# A nanobody against a Hahella host-attachment protein

The surface we are looking at runs from a helical stretch, through a short loop and onto a strand, mixing charged side chains with small hydrophobic ones. It belongs to a Hahella protein annotated as required for attachment to host cells, of which our sequence may be a single domain.

The target: MTTWVLAADTTHARLFSCDTPKGALQELETLTHPINRLMEQKIVSDRNGGMMNGSGNHSYGEADRKKHEEVERFAKRVNERLNEGLNKKQYDKLYILSEPTFLGVLRRQMNSNVRHCVAAEVDKNLTVHPVKDIRGHLPDYL

The starting nanobody: QVQLVESGGGLVQVGGSLRLSCVVSGSTLIYPLMGWYRQAPGKRREMVADIILGEPPNYAGSVKGRFTISRDNAKKTSYLQMNNVKPEDTGVYYCRLGGGADYWGQGTQVTVSS

A model of the two together, with the target as the first chain:
Amino acid sequence: MTTWVLAADTTHARLFSCDTPKGALQELETLTHPINRLMEQKIVSDRNGGMMNGSGNHSYGEADRKKHEEVERFAKRVNERLNEGLNKKQYDKLYILSEPTFLGVLRRQMNSNVRHCVAAEVDKNLTVHPVKDIRGHLPDYL
Amino acid sequence: QVQLVESGGGLVQVGGSLRLSCVVSGSTLIYPLMGWYRQAPGKRREMVADIILGEPPNYAGSVKGRFTISRDNAKKTSYLQMNNVKPEDTGVYYCRLGGGADYWGQGTQVTVSS
Repeated sequence: MTTWVLAADTTHARLFSCDTPKGALQELETLTHPINRLMEQKIVSDRNGGMMNGSGNHSYGEADRKKHEEVERFAKRVNERLNEGLNKKQYDKLYILSEPTFLGVLRRQMNSNVRHCVAAEVDKNLTVHPVKDIRGHLPDYL
Repeated sequence: QVQLVESGGGLVQVGGSLRLSCVVSGSTLIYPLMGWYRQAPGKRREMVADIILGEPPNYAGSVKGRFTISRDNAKKTSYLQMNNVKPEDTGVYYCRLGGGADYWGQGTQVTVSS
């Protein structure tokens, strides 16, 4: 019996395994989406440069649509990876810790087989946290 | 420790209504799949209804149109509204967290009397 744990946001998805119910997490891989990171950096830079005034705001609709499309693409990649692991019988139980908006996208796209393996979710962005902190948000017995 | 506590069971007349509740305590986690199962004496436990976050509810054919499952995520509670009950609805009703979590409640008795 193997548990997988996914810690994700719109730019990173860290995947872990745990082979024993009380064991430590072992990091398997990290998926990244560089275009989402570039879009986030640009939005933050625009805000810091005062682009929150009226002249900067008129372009947010197009930027938001492009960001949403790339988030959908990244969520699709993450869901495909989870489905691949399940088809290869690499896990039978899944925990997801994700930034709340991305969690909603993942949930909406997830196929039924993977969805039935999801034991529980945590709607927090923990992708930059040490693995021990991520483990601490999960039940003692996985 | 995750605990599921059912309530609302009891005696109900044929054609009547009952509302079952299941509260999840001892956890701050989100459980995507919540469900209700039932078991009559001498029979296997059977699915009655389940609901996955973000999807329409799913029902056993024998209860479709009569029973409604819903959930309140803030209260960590699932509900089973039982309308137009029949004698075959008699049994012990169990709340379940599914999707790999596999927690069960203690069960609540529903008895349909004629």

Residues are numbered sequentially along each chain, without an antibody scheme. All structures and binding effects here are computed, and none has been tested by experiment.

At the start, the binder's CDR1 lies along target residues H116 to D123 and reaches P139. CDR2 faces R107, R115 and H116, while CDR3 meets A119. We compare each variant with its parent, the best design so far.

## G99I

Let's talk about G99I. It is predicted to hurt binding. The binder's G99 makes a backbone hydrogen bond with target A119, and with isoleucine the model finds no reliable pose. A branched side chain may crowd this close approach, so we keep glycine.

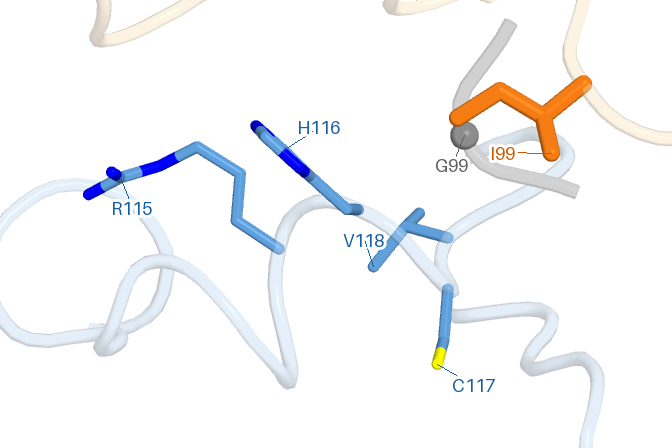
G99I near target R115 to V118, with the old side chain gray, the new one orange and target residues blue, as in all close-ups. Each close-up shows one of several predicted models, with close polar atoms joined by dashes; the discussion ignores those that don't recur across predictions.

## P32L

The binder is changed by P32L, and a large loss of binding is predicted. Proline rests against target V118 and E121; with leucine, the placement becomes uncertain. The ring probably both fits this spot and holds CDR1 in shape. Proline stays.

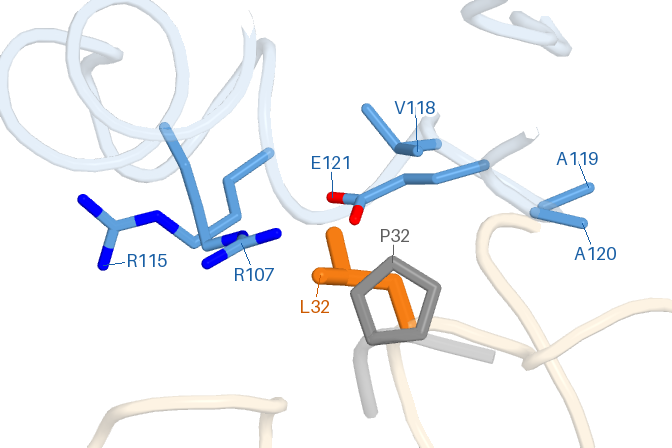
P32L with target V118 to E121.

## L53I and E55D

Set against the parent, L53I with E55D comes out better in predicted binding. Isoleucine packs on target R107, as leucine did. The shorter aspartate keeps glutamate's salt bridge to target R115 but gives up its packing there. These contacts don't explain the gain, and we can't credit either substitution alone. Both go forward.

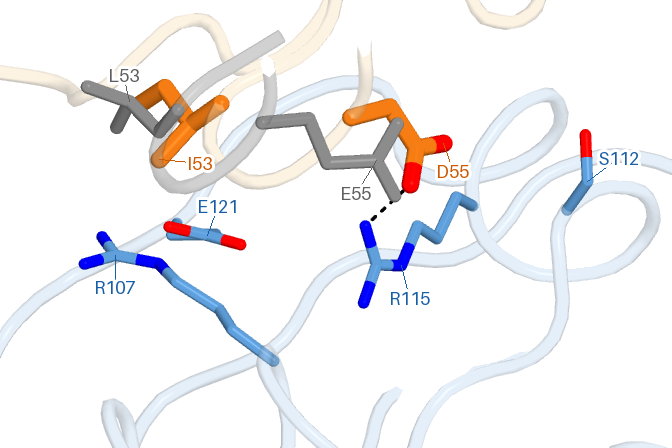
L53I and E55D with target R107 and R115.

## I30V and A101G

Against the target, I30V with A101G makes for a much worse predicted binder. I30 packs on target E121 and D123 and forms a backbone hydrogen bond with E121, while A101 has no steady contact in this parent. The variant has no dependable pose. Reduced packing or a looser CDR3 could be responsible, and we keep neither change.

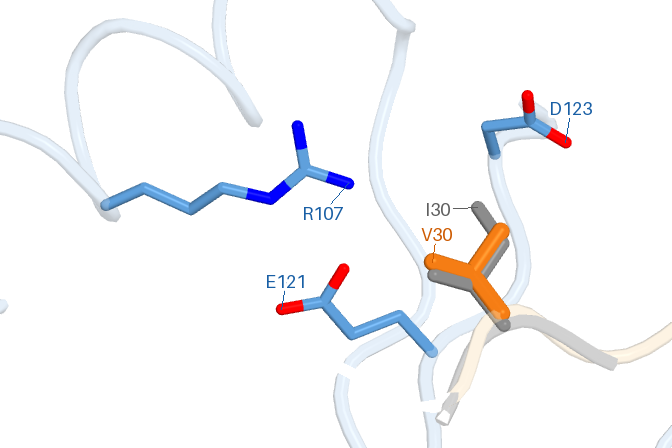
I30V with target E121 and D123.

## L29K

Now consider L29K. It is expected to hurt binding badly. Leucine sits on target A120 and P139, and with lysine the model cannot settle on a complex. This nonpolar patch probably offers a charge little compensation for leaving water. We retain leucine.

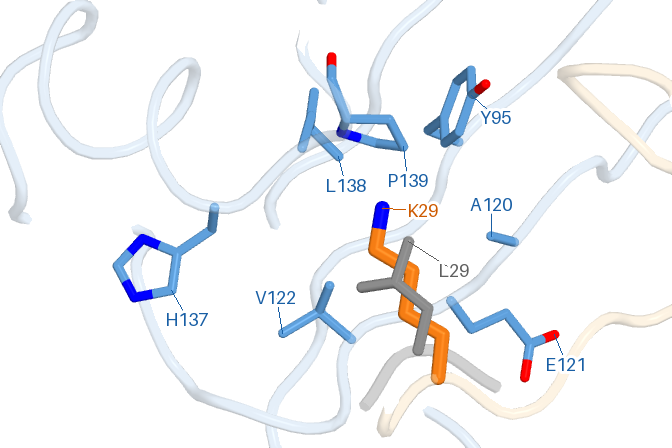
L29K laid onto the parent's pose, with target A120 and P139.

## Y31D and G54N

Next the binder takes Y31D and G54N, and predicted binding falls sharply. Y31 covers target A120, while G54 only grazes R115. No convincing pose remains. Aspartate seems a poor cover for alanine, although losing glycine might also strain CDR2. The parent stands.

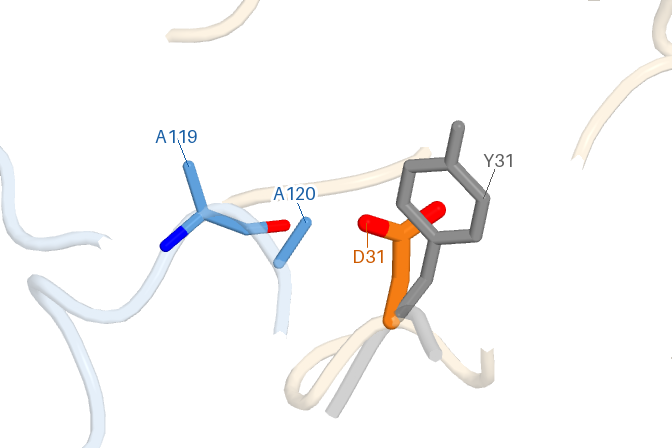
Y31D laid onto the parent's pose, with target A119 and A120.

## I30L and Y31V

Compared with the parent, I30L with Y31V is predicted to bind far worse. The original pair lies along target A120, E121 and D123; the new pair cannot be placed reliably. Both replacements are hydrophobic, which suggests that shape matters along this strand. We drop both.

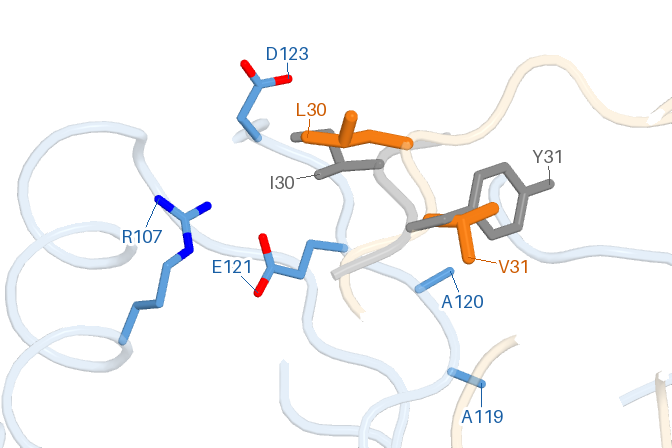
I30L and Y31V with target A120, E121 and D123.

## L29P and I30G

L29P with I30G makes for a much poorer binder in the prediction. The parent's contacts here are with target A120, P139, E121 and D123, and the variant's position is unresolved. Proline restricts the backbone and glycine removes a side chain, so either could upset pairing with the strand. Neither is kept.

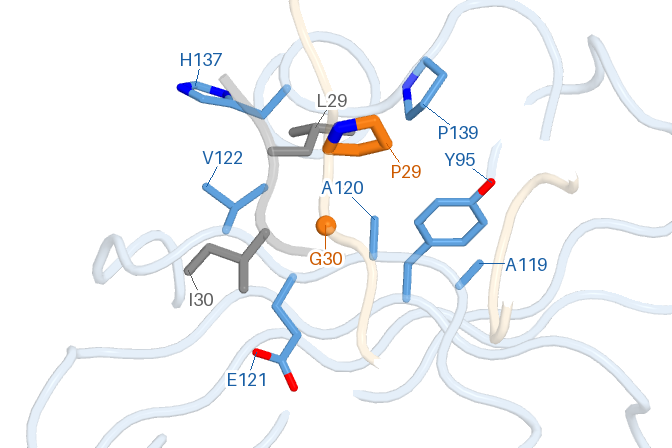
L29P and I30G laid onto the parent's pose, with target A120, E121 and P139.

## D55W and A101I

Let's turn to D55W with A101I. Together they are predicted to help binding. Position 55 trades its salt bridge to target R115 for packing on the same arginine, whose flat, charged end can suit an aromatic ring. I101 packs on target K93 and A119, where alanine had no steady contact. Either could supply the gain, and both enter the parent.

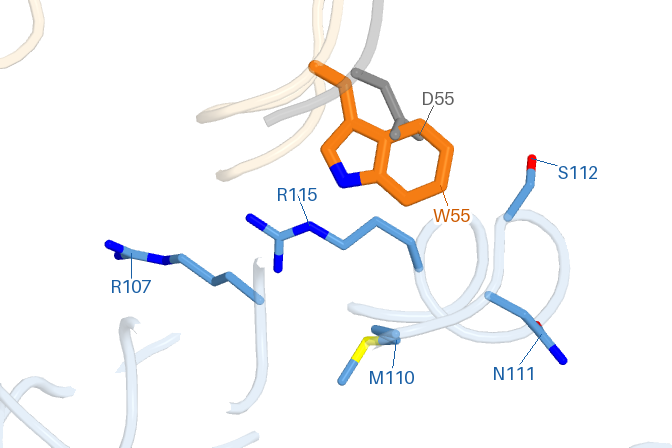
D55W with target R107 and R115.

## I52V and I101R

The binder is changed by I52V and I101R, and the computed result is severe impairment. I52 packs on target R115 and H116, and I101 on K93 and A119. With the replacements, no trustworthy pose emerges. Valine offers less reach, and arginine brings positive charge toward a lysine; either might hurt. Both isoleucines stay for the next comparison.

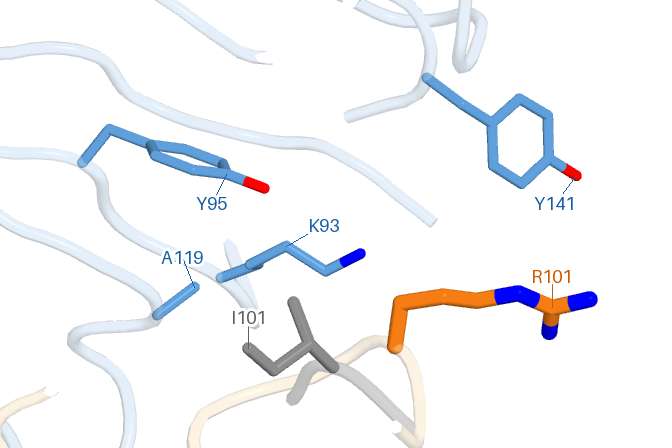
I101R with target K93 and A119.

## I52Y

Relative to the parent, I52Y is far better in predicted binding. Isoleucine packed on target R115 and H116. Tyrosine packs on R115 and V118 and adds a hydrogen bond to E121, while the binder's W55 gains packing on target R108.

Because this substitution comes alone, we can credit it. The likely reason is that the ring covers nonpolar surface while carrying a hydroxyl out to the glutamate. We carry Y52 forward.

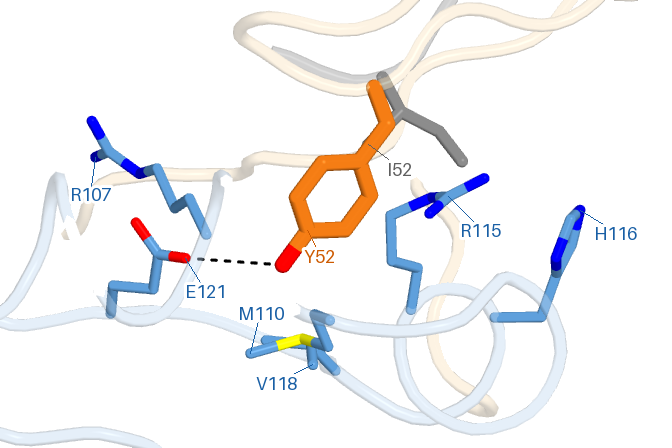
I52Y with target R115, H116, V118 and E121.

## L29I and N58L

Against the target, L29I with N58L gives a much weaker predicted binder. Isoleucine still packs on target A120 and P139, and position 58 merely loses a faint touch on H116. Such small contact changes don't explain so large a drop. The parent is unchanged.

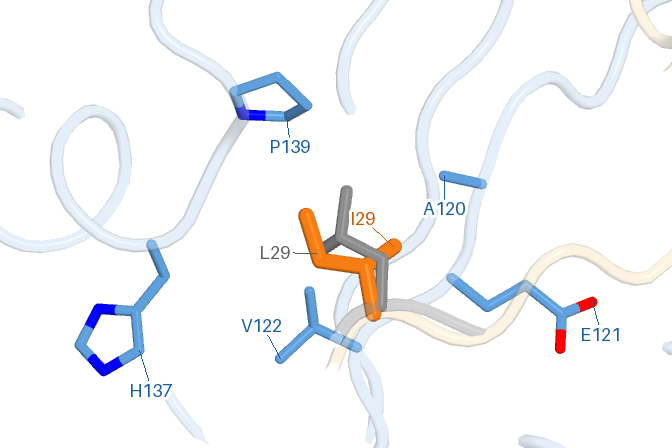
L29I with target A120 and P139.

## L29F and G99F

Let's look at L29F with G99F. The pair is predicted to hurt binding greatly. F29 keeps target A120 and P139 and adds V122, H137 and L138. G99, which in this parent only brushes K93 and H116 to A119, becomes a ring packed on target D92 and C117.

Meanwhile, the binder loses Y52's hydrogen bond to E121 and I101's packing on K93. The added bulk may shift the whole nanobody, so new local contacts come at a cost elsewhere. We discard both.

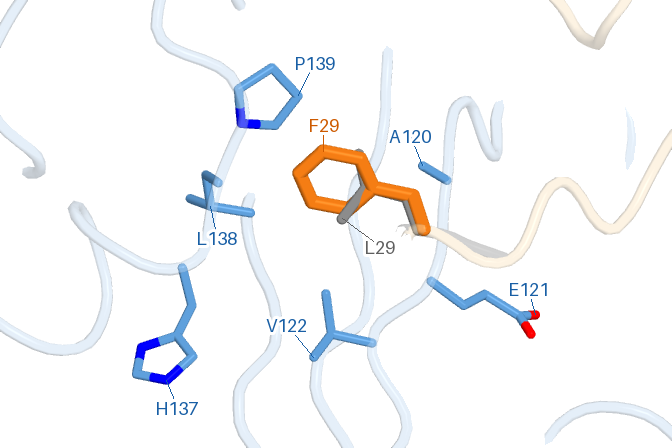
L29F with target A120, V122, H137, L138 and P139.

## G99Q

With G99Q, what follows is a predicted weakening of binding. Of glycine's light contacts, glutamine retains only a brush with target H116. The binder's G100 gains a backbone hydrogen bond to target K93, but I101 loses its packing there. CDR3 apparently rearranges to accommodate the side chain, so glycine remains.

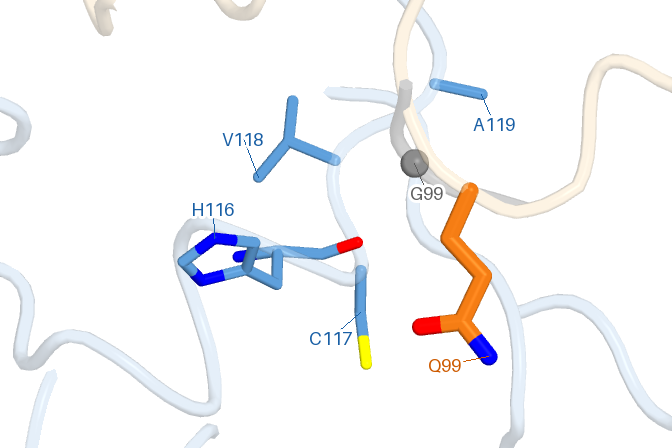
G99Q with target H116 to A119.

## I30Y and G99S

Beside the parent, I30Y with G99S comes out far worse in modelled binding. Y30 preserves the backbone hydrogen bond and packing with target E121 but loses D123. Serine replaces glycine's light contacts with a hydrogen bond to the backbone of target H116 and packing on H116 and C117. The contacts don't reveal which substitution costs more, and neither goes forward.

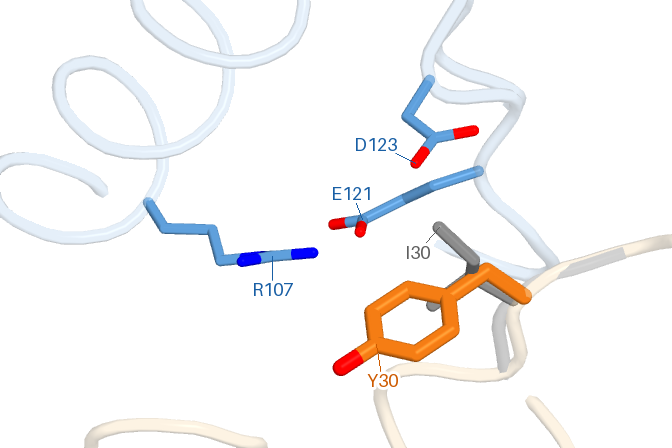
I30Y with target E121 and D123.

## Y52I and G99L

Y52I with G99L makes for a far worse predicted binder. Tyrosine's contacts with target R115, V118 and E121 and glycine's light touches give way to an uncertain pose. This undoes a favorable substitution and again adds bulk at 99, so both plausibly contribute. We keep the parent.

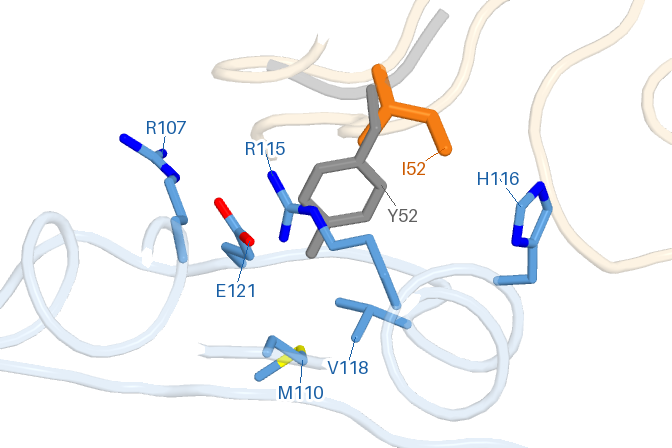
Y52I with target R115, V118 and E121.

## What this target wants

The best design carries I52Y, L53I, E55W and A101I. It is predicted to bind far better than the start, with a confidently modelled interface.

Its sequence: QVQLVESGGGLVQVGGSLRLSCVVSGSTLIYPLMGWYRQAPGKRREMVADIYIGWPPNYAGSVKGRFTISRDNAKKTSYLQMNNVKPEDTGVYYCRLGGGIDYWGQGTQVTVSS

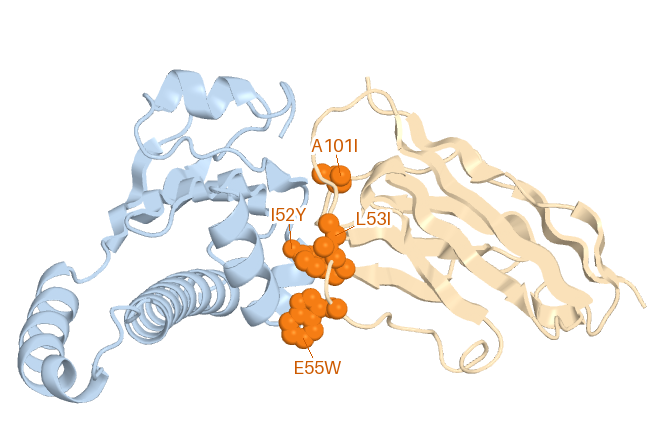
The final complex, with the target pale blue, the binder pale orange and side chains that differ from the start as orange spheres.

The predictions favor leaving CDR1 intact. It places L29 on target A120 and P139, I30 along E121 and D123 with a backbone hydrogen bond to E121, Y31 on A120, P32 on V118, A120 and E121, and L33 on H116. Every variant touching this loop fared much worse, though most changed two residues at once.

In CDR2, they favor aromatic side chains against the target's arginines. The clearest case is Y52, which packs on R115 and V118 and hydrogen-bonds to E121. W55 packs on R108 and R115 and hydrogen-bonds to the backbone of R107, so an acid at 55 appears dispensable. Alongside them, the binder's I53 packs on target R107 and its D50 hydrogen-bonds to H116.

In CDR3, they favor glycine at 99 and, less certainly, a hydrophobic side chain at 101 against target K93 and A119. They argue against adding a side chain at 99, putting lysine at 29 or replacing proline 32 with leucine, and against buying new contacts at the expense of those already holding the interface.